# Shaping an antibody against a LysR family regulator

The starting design is an antibody Fv with no reliably predicted way of sitting on its target, a LysR family transcriptional regulator from Escherichia coli. Every structure and outcome here is computed, and none is measured.

Target: MMKIEPSILPSLAWFALIVRAGSFSIAASEMGITRAALSQNLKSLEERLNTKLIYRTTRNMSLTEEGQRLYEVLVSALGQIDDAL

Starting design: VH: DVQLQESGPSLVKPSQTLSLTCSVTGDSVGRGYWSWIRKFPGNRLEYMGYVSNTGDAYYNPSLKSRISITRDTSKNQYYLDLNSVTTEDTATYYCANNAMVYWGQGTLVTVSA VL: DIVLTQSPATLSVTPGNSVSLSCRASQSVEDDLHWYQQKSHESPRLLIKFASELESGIPSRFSGSGSGTDFTLSINSVETEDFGMYFCQQSDDETVTFGGGTKLEIK

In silico complex, binder last:
């Protein structure tokens, strides 16, 4: 049984995509949404997890310690899912 | 190709609820983020809000308690309800995807007694 | 709210000449600034996204530049089909707003 509520999974996947893209603008463009909507999704995830994952600077994004740990786990988990498919 | 089409009444009386439908083809409403925008006489555009891929909505604070944006994924439609309208709500209403790349043709809604 | 101020309000140009339209944000929006064209009785059409990225299908005579608070849409060698309204739009993490528009008209 997963302890994680299934409704959070799409937001986790999108967090991983933001980190891979390296830019909120690039990620928003790839996802076909506004940067405002992307930021609101990330804020919702951070509130749900009660932690900051990404520092939001004017030109660059960088991960918090918590964000880095989560991203590393997500990359591994998504990789295992890809291998199984 | 994604296509959006607004439908609903063209005339609404003050104090009533303005209700519009956007029909989407070429994409799934359930997978995307979908917006409403309006253009007032005088060419002023106002972003009204969106409904997300989970069904949660975001609203422009200026419209706060008067607006509701919902969807029906089985009909591939999403909706605008604007309560307690006044003549100041007279505008052309557009549906669009959230990134505002694809727009409907727009529908003029006049609020008048 | 972030206010986008467009200037001039109206710009008259002879076809074949080049023009620049200005959009100034009341605070930095980084590169999250987009340009739309709207002709009479038509829906807005996205021209430029993220300050300088030309949208697919838009003629290369359109270009965008700027970052932060000052942005420019340039139209090189204006054609008769380019006349109409031009709007800038921003979408930070809290709001989406539009500029008041610039009317591009034949001189």
């Amino acid at each position: 049984m997963m302890k994680i509520e299934p409704s959070i999974l799409p937001s986790l996947a999108w967090f991983a995509l933001i980190v891979r893209a390296g830019s909120f603008s690039i990620a928003a463009s790839e996802m076909g949404i506004t940067r405002a909507a992307l930021s609101q999704n990330l804020k919702s995830l951070e509130e749900r997890l009660n932690t900051k994952l990404i520092y939001r600077t004017t030109r660059n994004m960088s991960l918090t310690e918590e964000g880095q740990r989560l991203y590393e786990v997500l990359v591994s988990a998504l990789g295992q899912i890809d291998d199984a498919l | 190709d994604v296509q959006l089409q607004e439908s609903g009444p063209s005339l609404v009386k003050p104090s009533q609820t303005l209700s519009l439908t956007c029909s989407v083809t070429g994409d799934s409403v359930g997978r995307g983020y979908w917006s409403w925008i309006r253009k007032f006489p005088g060419n002023r555009l106002e972003y009204m809000g969106y409904v997300s891929n989970t069904g949660d909505a975001y609203y422009n604070p200026s419209l706060k308690s008067r607006i509701s944006i919902t969807r029906d994924t089985s009909k591939n439609q999403y909706y605008l309800d604007l309560n307690s309208v006044t003549t100041e709500d007279t505008a052309t209403y557009y549906c669009a995807n959230n990134a505002m790349v694809y727009w409907g043709q727009g529908t003029l809604v006049t609020v008048s007694a | 709210d972030i206010v986008l101020t467009q200037s001039p309000a109206t710009l008259s140009v002879t076809p074949g000449n080049s023009v620049s339209l200005s959009c100034r944000a009341s605070q930095s929006v980084e590169d999250d600034l987009h340009w739309y064209q709207q002709k009479s009785h038509e829906s807005p059409r996205l021209l430029i996204k993220f300050a300088s990225e030309l949208e697919s299908g838009i003629p290369s005579r359109f270009s965008g530049s700027g970052s932060g608070t000052d942005f420019t849409l340039s139209i090189n060698s204006v054609e008769t089909e380019d006349f109409g309204m031009y709007f800038c739009q921003q979408s930070d993490d809290e709001t989406v707003t539009f500029g008041g528009g610039t009317k591009l008209e034949i001189k």

Numbering is sequential along each chain. Antibody residues are marked heavy-chain or light-chain, and unmarked residues belong to the target.

## The light-chain loops and their heavy-chain neighbours

Problem 1. Do light-chain S91A, D92L and D93K weaken binding?

Solution. No, they strengthen predicted binding and are carried forward. In the pose that emerges, light-chain A91 rests on T34 and forms a backbone hydrogen bond with A36. Light-chain L92 packs against R35, and light-chain K93 grazes A36. Leucine may suit arginine's hydrocarbon stem, but the mutations share the credit.

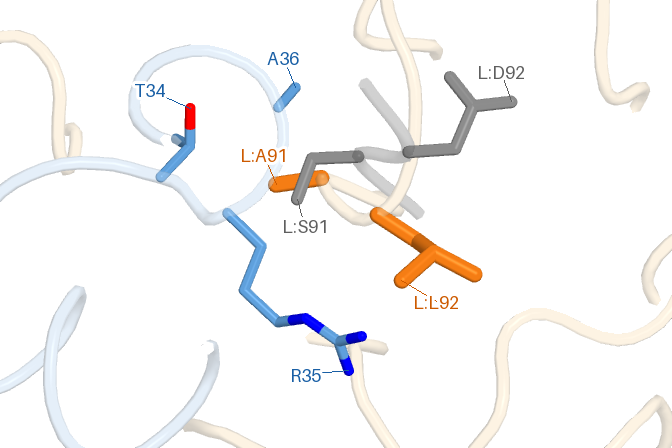
Light-chain S91A and D92L appear near T34, R35 and A36, with old side chains gray, new ones orange and target residues blue. Each close-up shows one of several predicted models, with close polar atoms joined by dashes; some don't hold up in repeat predictions, and the text doesn't count them.

Problem 2. Would a variant with heavy-chain N53L and light-chain E30D and F50L lose grip?

Solution. Yes, its predicted grip loosens, and its pose becomes uncertain. Light-chain E30 forms a salt bridge with R35, which the shorter aspartate may struggle to reach. The other two original residues touch the target only lightly.

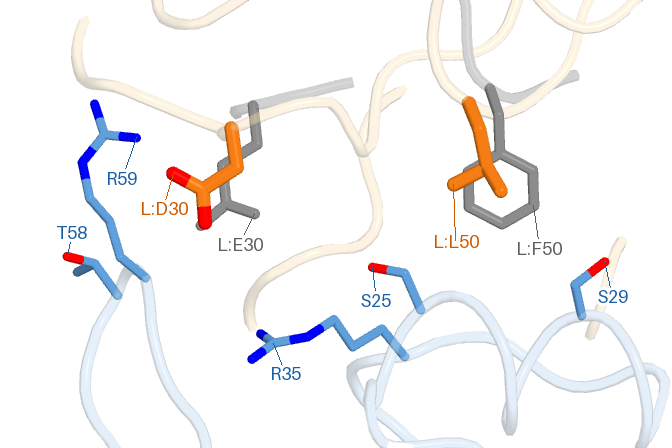
Light-chain E30D and F50L appear with S25, S29 and R35.

Problem 3. How does a variant with heavy-chain Y33R and Y50S compare with the best design so far?

Solution. It probably underperforms by far, and has no dependable pose. Both tyrosines pack against A37, and heavy-chain Y33 also meets W14 and I33 and hydrogen-bonds to N41. A charged arginine and a small serine probably cover this largely nonpolar patch poorly.

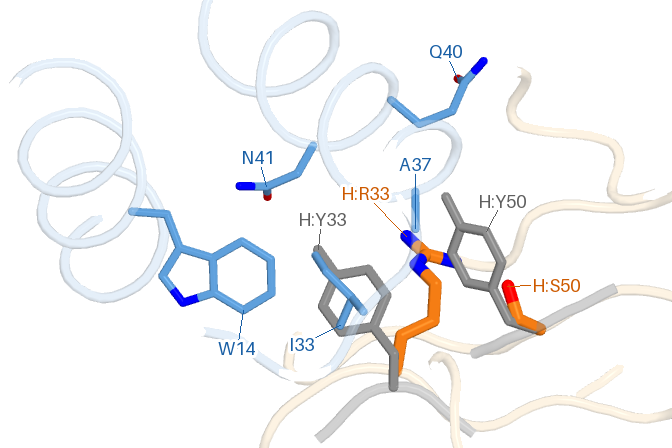
Heavy-chain Y33R and Y50S are overlaid on the earlier pose near W14, I33, A37 and N41.

Problem 4. Is binding better after light-chain D31P and K93Y?

Solution. No, it is predicted to be far worse, with no settled pose. Light-chain D31 only brushes S25 and R35, as light-chain K93 does A36, so the contacts do not explain the drop.

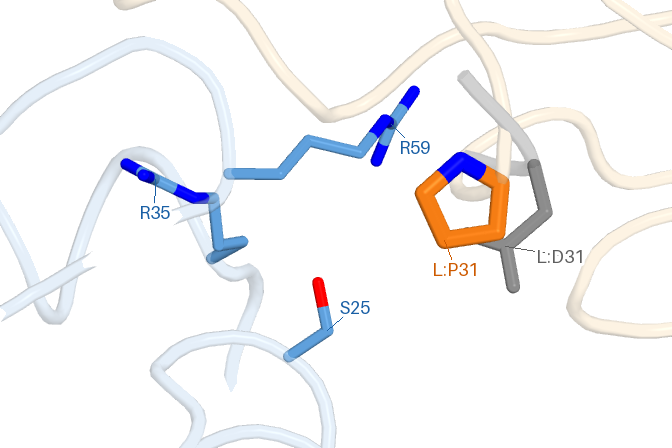
Light-chain D31P appears with S25, R35 and R59.

Problem 5. Do heavy-chain N98D and light-chain L92D and V96I weaken or strengthen the grip?

Solution. They greatly weaken the modelled grip and unsettle the pose. Heavy-chain N98 lies against I33 and hydrogen-bonds to both the backbone and side chain of T34, and aspartate lacks its donor group. Light-chain L92's packing against R35 is also at stake, whereas light-chain V96 has no lasting contact.

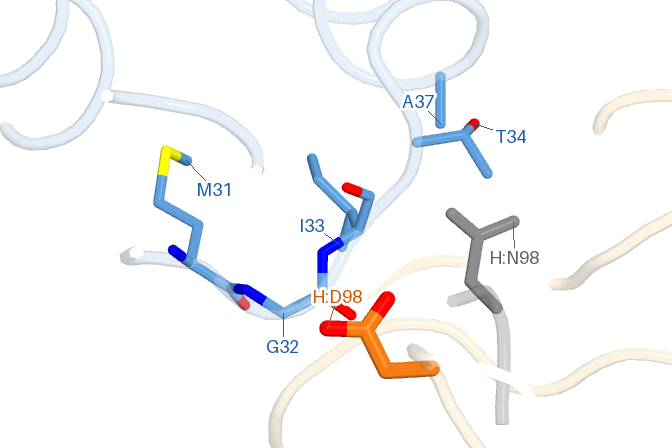
Heavy-chain N98D is overlaid on the earlier pose near I33 and T34.

## The heavy-chain loops facing W14 and N41

Problem 6. Do heavy-chain R31P, Y33M and A99G weaken binding?

Solution. No, computed binding strengthens, and all three are kept. Methionine retains packing against W14 and I33, gives up A37, and packs against N41 where tyrosine makes a hydrogen bond. Glycine trades alanine's packing against G32 and I33 for a backbone hydrogen bond with G32, perhaps by allowing a closer approach. Heavy-chain position 31 has no persistent contact either way.

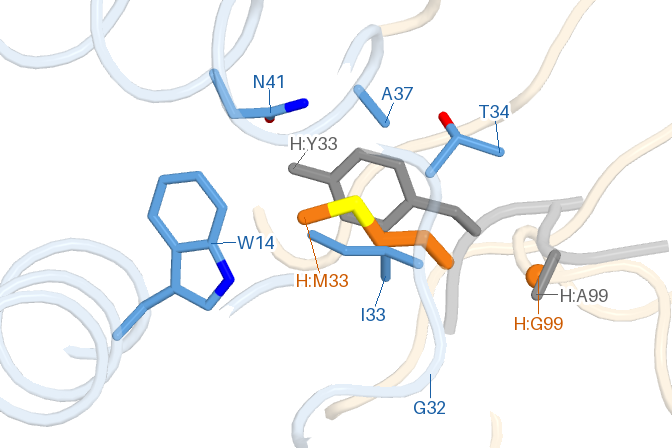
Heavy-chain Y33M and A99G appear with W14, G32, I33 and N41.

Problem 7. Would a variant with heavy-chain N53Y and light-chain E55L lose grip?

Solution. No, its predicted grip tightens, and both mutations stay. Where asparagine skims P10 and W14, tyrosine packs against P10, S11 and W14, plausibly because proline and tryptophan suit an aromatic neighbour. Light-chain position 55 makes no stable contact before or after, though it could contribute indirectly.

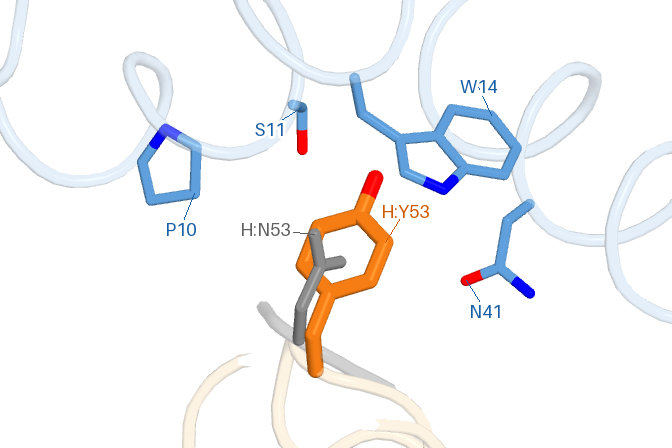
Heavy-chain N53Y appears with P10, S11 and W14.

Problem 8. How does a variant with heavy-chain M33Y and Y53D and light-chain K93S compare with the best design so far?

Solution. It probably falls far short. The restored tyrosine regains its old contacts, but aspartate hardly reaches P10 and W14. Heavy-chain Y50 loses hydrogen bonds to Q40 and N41, and heavy-chain S52 loses its bond to N41. Light-chain position 93 still grazes A36, and a new hydrogen bond from light-chain D31 to S25 apparently cannot compensate.

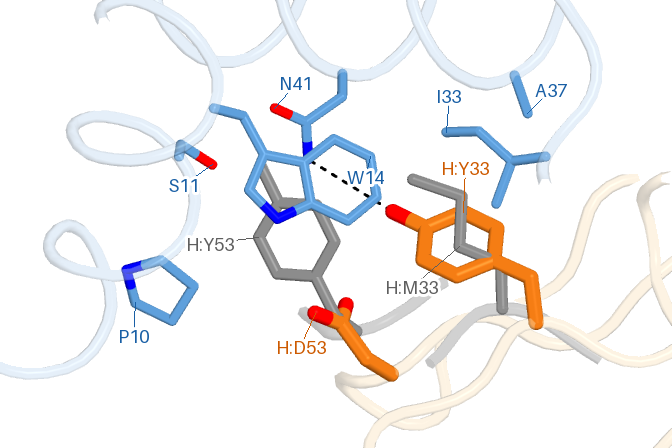
Heavy-chain M33Y and Y53D appear with P10, W14, I33 and N41.

Problem 9. Is binding better after heavy-chain Y53N and light-chain A91S?

Solution. No, it is computed to be much worse. Asparagine packs against P10 and W14 but misses S11. It hydrogen-bonds to N41 while heavy-chain Y50 and S52 stop doing so, possibly a poor exchange. Light-chain S91 keeps the T34 and A36 contacts but lacks alanine's backbone hydrogen bond with R35.

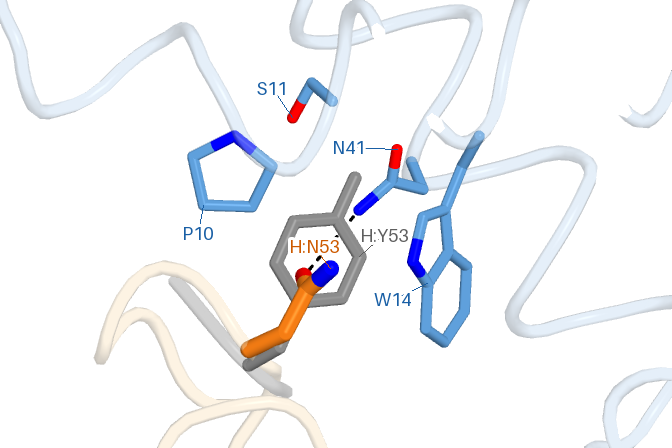
Heavy-chain Y53N appears with P10, S11, W14 and N41.

Problem 10. Do heavy-chain S52T and Y58H and light-chain F50N weaken or strengthen the grip?

Solution. They sharply weaken the predicted grip. Threonine loses serine's hydrogen bond to N41, and histidine keeps tyrosine's packing against Q40 but not N41. Light-chain N50 merely brushes S25 and S29, where phenylalanine rests on S29. These losses seem to outweigh a new hydrogen bond from heavy-chain Y53 to S11 and a new salt bridge from light-chain D31 to R35.

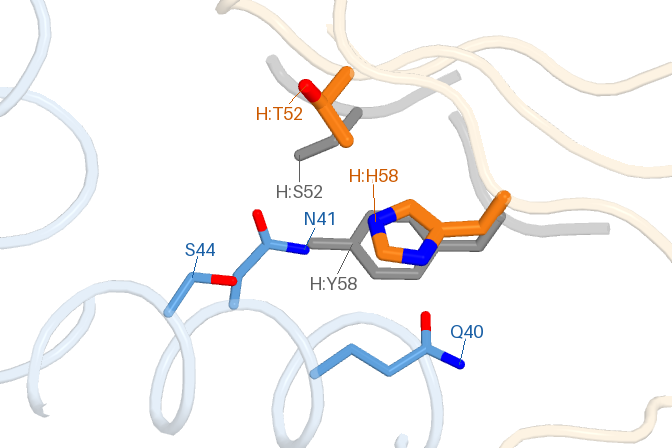
Heavy-chain Y58H and S52T appear with Q40, N41 and S44.

## Contacts across both chains

Problem 11. Do heavy-chain M33T and light-chain K49A weaken binding?

Solution. Yes, severely in the prediction, and no clear pose remains. Threonine is probably too short to span W14, I33 and N41 as methionine does. Alanine cannot replace the framework lysine's hydrogen bond to S29.

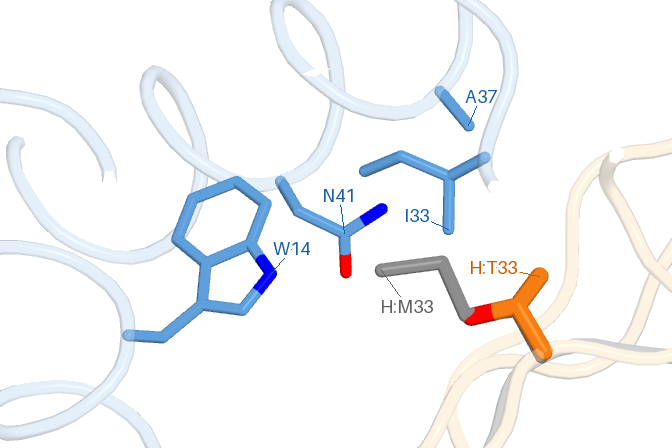
Heavy-chain M33T is overlaid on the earlier pose near W14, I33 and N41.

Problem 12. Would a variant with heavy-chain S52T and light-chain D32N lose grip?

Solution. Yes, its modelled grip loosens greatly, leaving its placement uncertain. Threonine's extra methyl may again disturb the hydrogen bond to N41. Light-chain D32 only grazes R35, but its charge may still help attract that arginine.

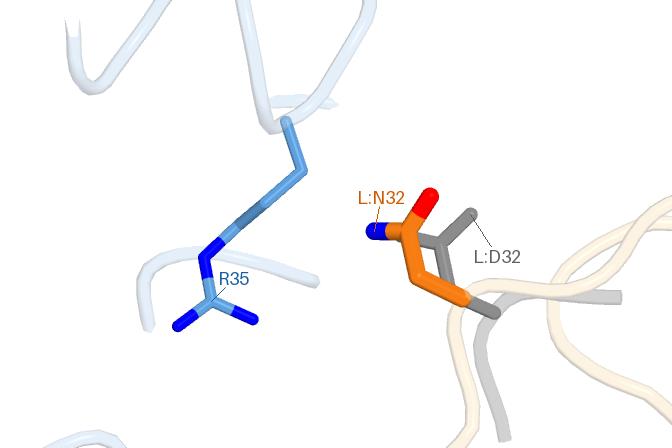
Light-chain D32N appears with R35.

Problem 13. How does a variant with heavy-chain N98M and light-chain F50L and K93P compare with the best design so far?

Solution. It probably does far worse, and cannot be placed reliably. Methionine's side chain cannot reproduce asparagine's hydrogen bonds to T34. The ring against S29 also goes, and proline may distort the loop beside A36, so the blame cannot be divided.

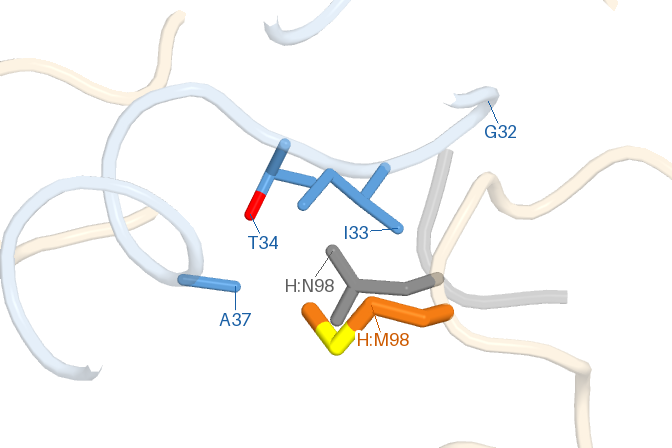
Heavy-chain N98M appears with G32, I33 and T34.

Problem 14. Is binding better after heavy-chain N98D and light-chain L92Y?

Solution. No, predicted binding is far worse, with no trustworthy pose. Losing the amide that bonds to T34 is again a likely cause, although tyrosine may also fit against R35 less well than leucine.

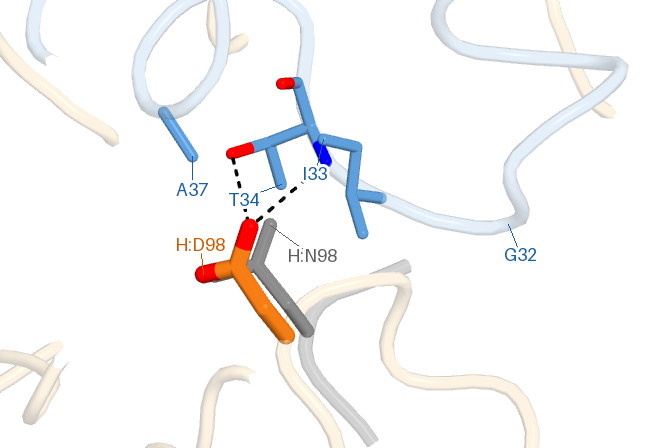
Heavy-chain N98D appears with I33, T34 and A37.

Problem 15. Do heavy-chain M33T and light-chain F50L weaken or strengthen the grip?

Solution. They greatly weaken the computed grip and leave the pose unresolved. Both side chains shrink, which may thin the packing against W14, I33 and N41 on one side and S29 on the other.

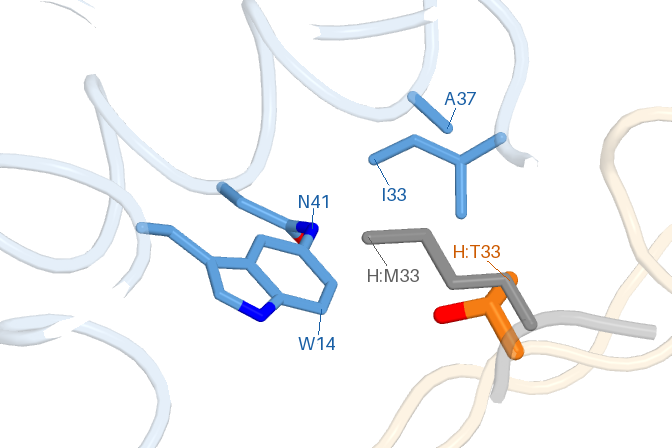
Heavy-chain M33T appears with W14, I33 and N41.

Problem 16. Do heavy-chain Y50D and N97V weaken binding?

Solution. Yes, predicted binding drops steeply, and no firm pose is found. Heavy-chain Y50 covers A37 and hydrogen-bonds to Q40 and N41, a double role for which aspartate seems too short and polar. Heavy-chain N97 only skims G32.

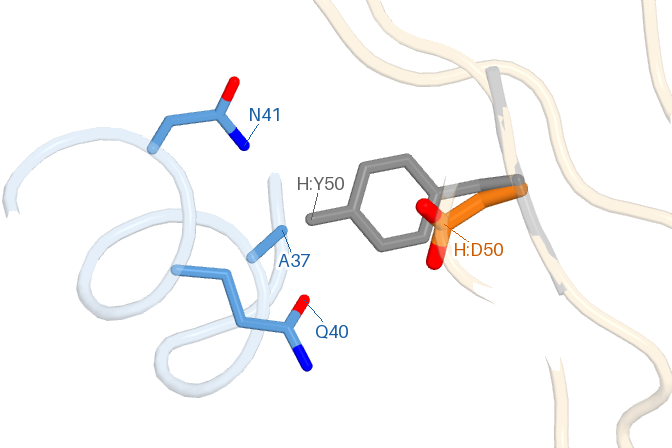
Heavy-chain Y50D is overlaid on the earlier pose near A37, Q40 and N41.

Problem 17. Would a variant with heavy-chain Y53F and light-chain L33V lose grip?

Solution. No, its predicted grip tightens, and both mutations are kept. Phenylalanine preserves the packing against P10, S11 and W14, suggesting that the hydroxyl is dispensable. Light-chain position 33 has no lasting contact in either form, while light-chain F50 gains packing against R35. Which mutation drives the gain is unclear.

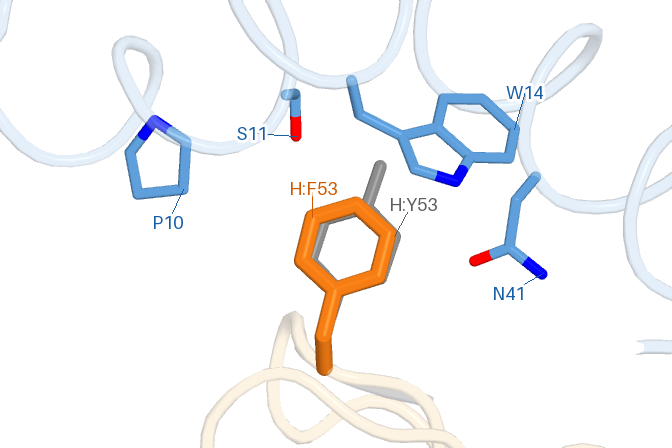
Heavy-chain Y53F appears with P10, S11 and W14.

## The whole interface

This last variant is the best overall, with a confidently modelled interface and far better predicted binding than the start.

Final design: VH: DVQLQESGPSLVKPSQTLSLTCSVTGDSVGPGMWSWIRKFPGNRLEYMGYVSFTGDAYYNPSLKSRISITRDTSKNQYYLDLNSVTTEDTATYYCANNGMVYWGQGTLVTVSA VL: DIVLTQSPATLSVTPGNSVSLSCRASQSVEDDVHWYQQKSHESPRLLIKFASELLSGIPSRFSGSGSGTDFTLSINSVETEDFGMYFCQQALKETVTFGGGTKLEIK

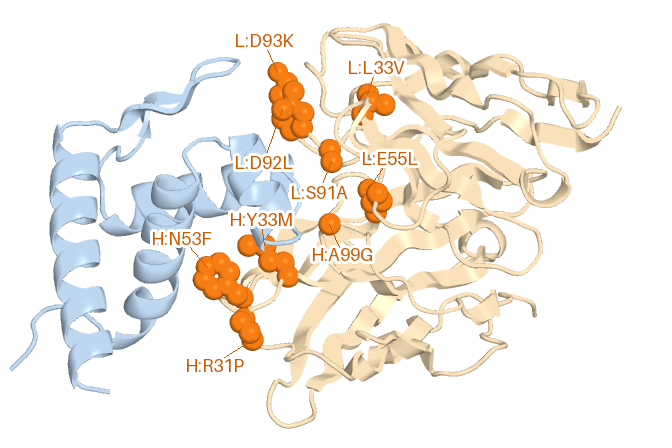
The final complex shows the target in pale blue and the binder in pale orange, with side chains that differ from the start as orange spheres.

The predictions favor an aromatic ring at heavy-chain position 53 against P10, S11 and W14, and a long, flexible, nonpolar side chain such as heavy-chain M33 against W14 and I33. Around Q40 and N41, they favor hydrogen bonds from heavy-chain Y50 and S52, with packing from heavy-chain Y58. Along G32 to A36, they favor the amide of heavy-chain N98 and small residues that bond backbone to backbone, heavy-chain G99 and light-chain A91. R35 is met by acidic light-chain E30 and nonpolar light-chain F50 and L92, while light-chain K49 hydrogen-bonds to S29.

Because every variant combines mutations, these single-position preferences remain inferences. With that caution, the predictions advise against shrinking the large packing residues, placing charge on the W14 and I33 patch, or disturbing the hydrogen bonds that heavy-chain Y50, S52 and N98 make with N41 and T34.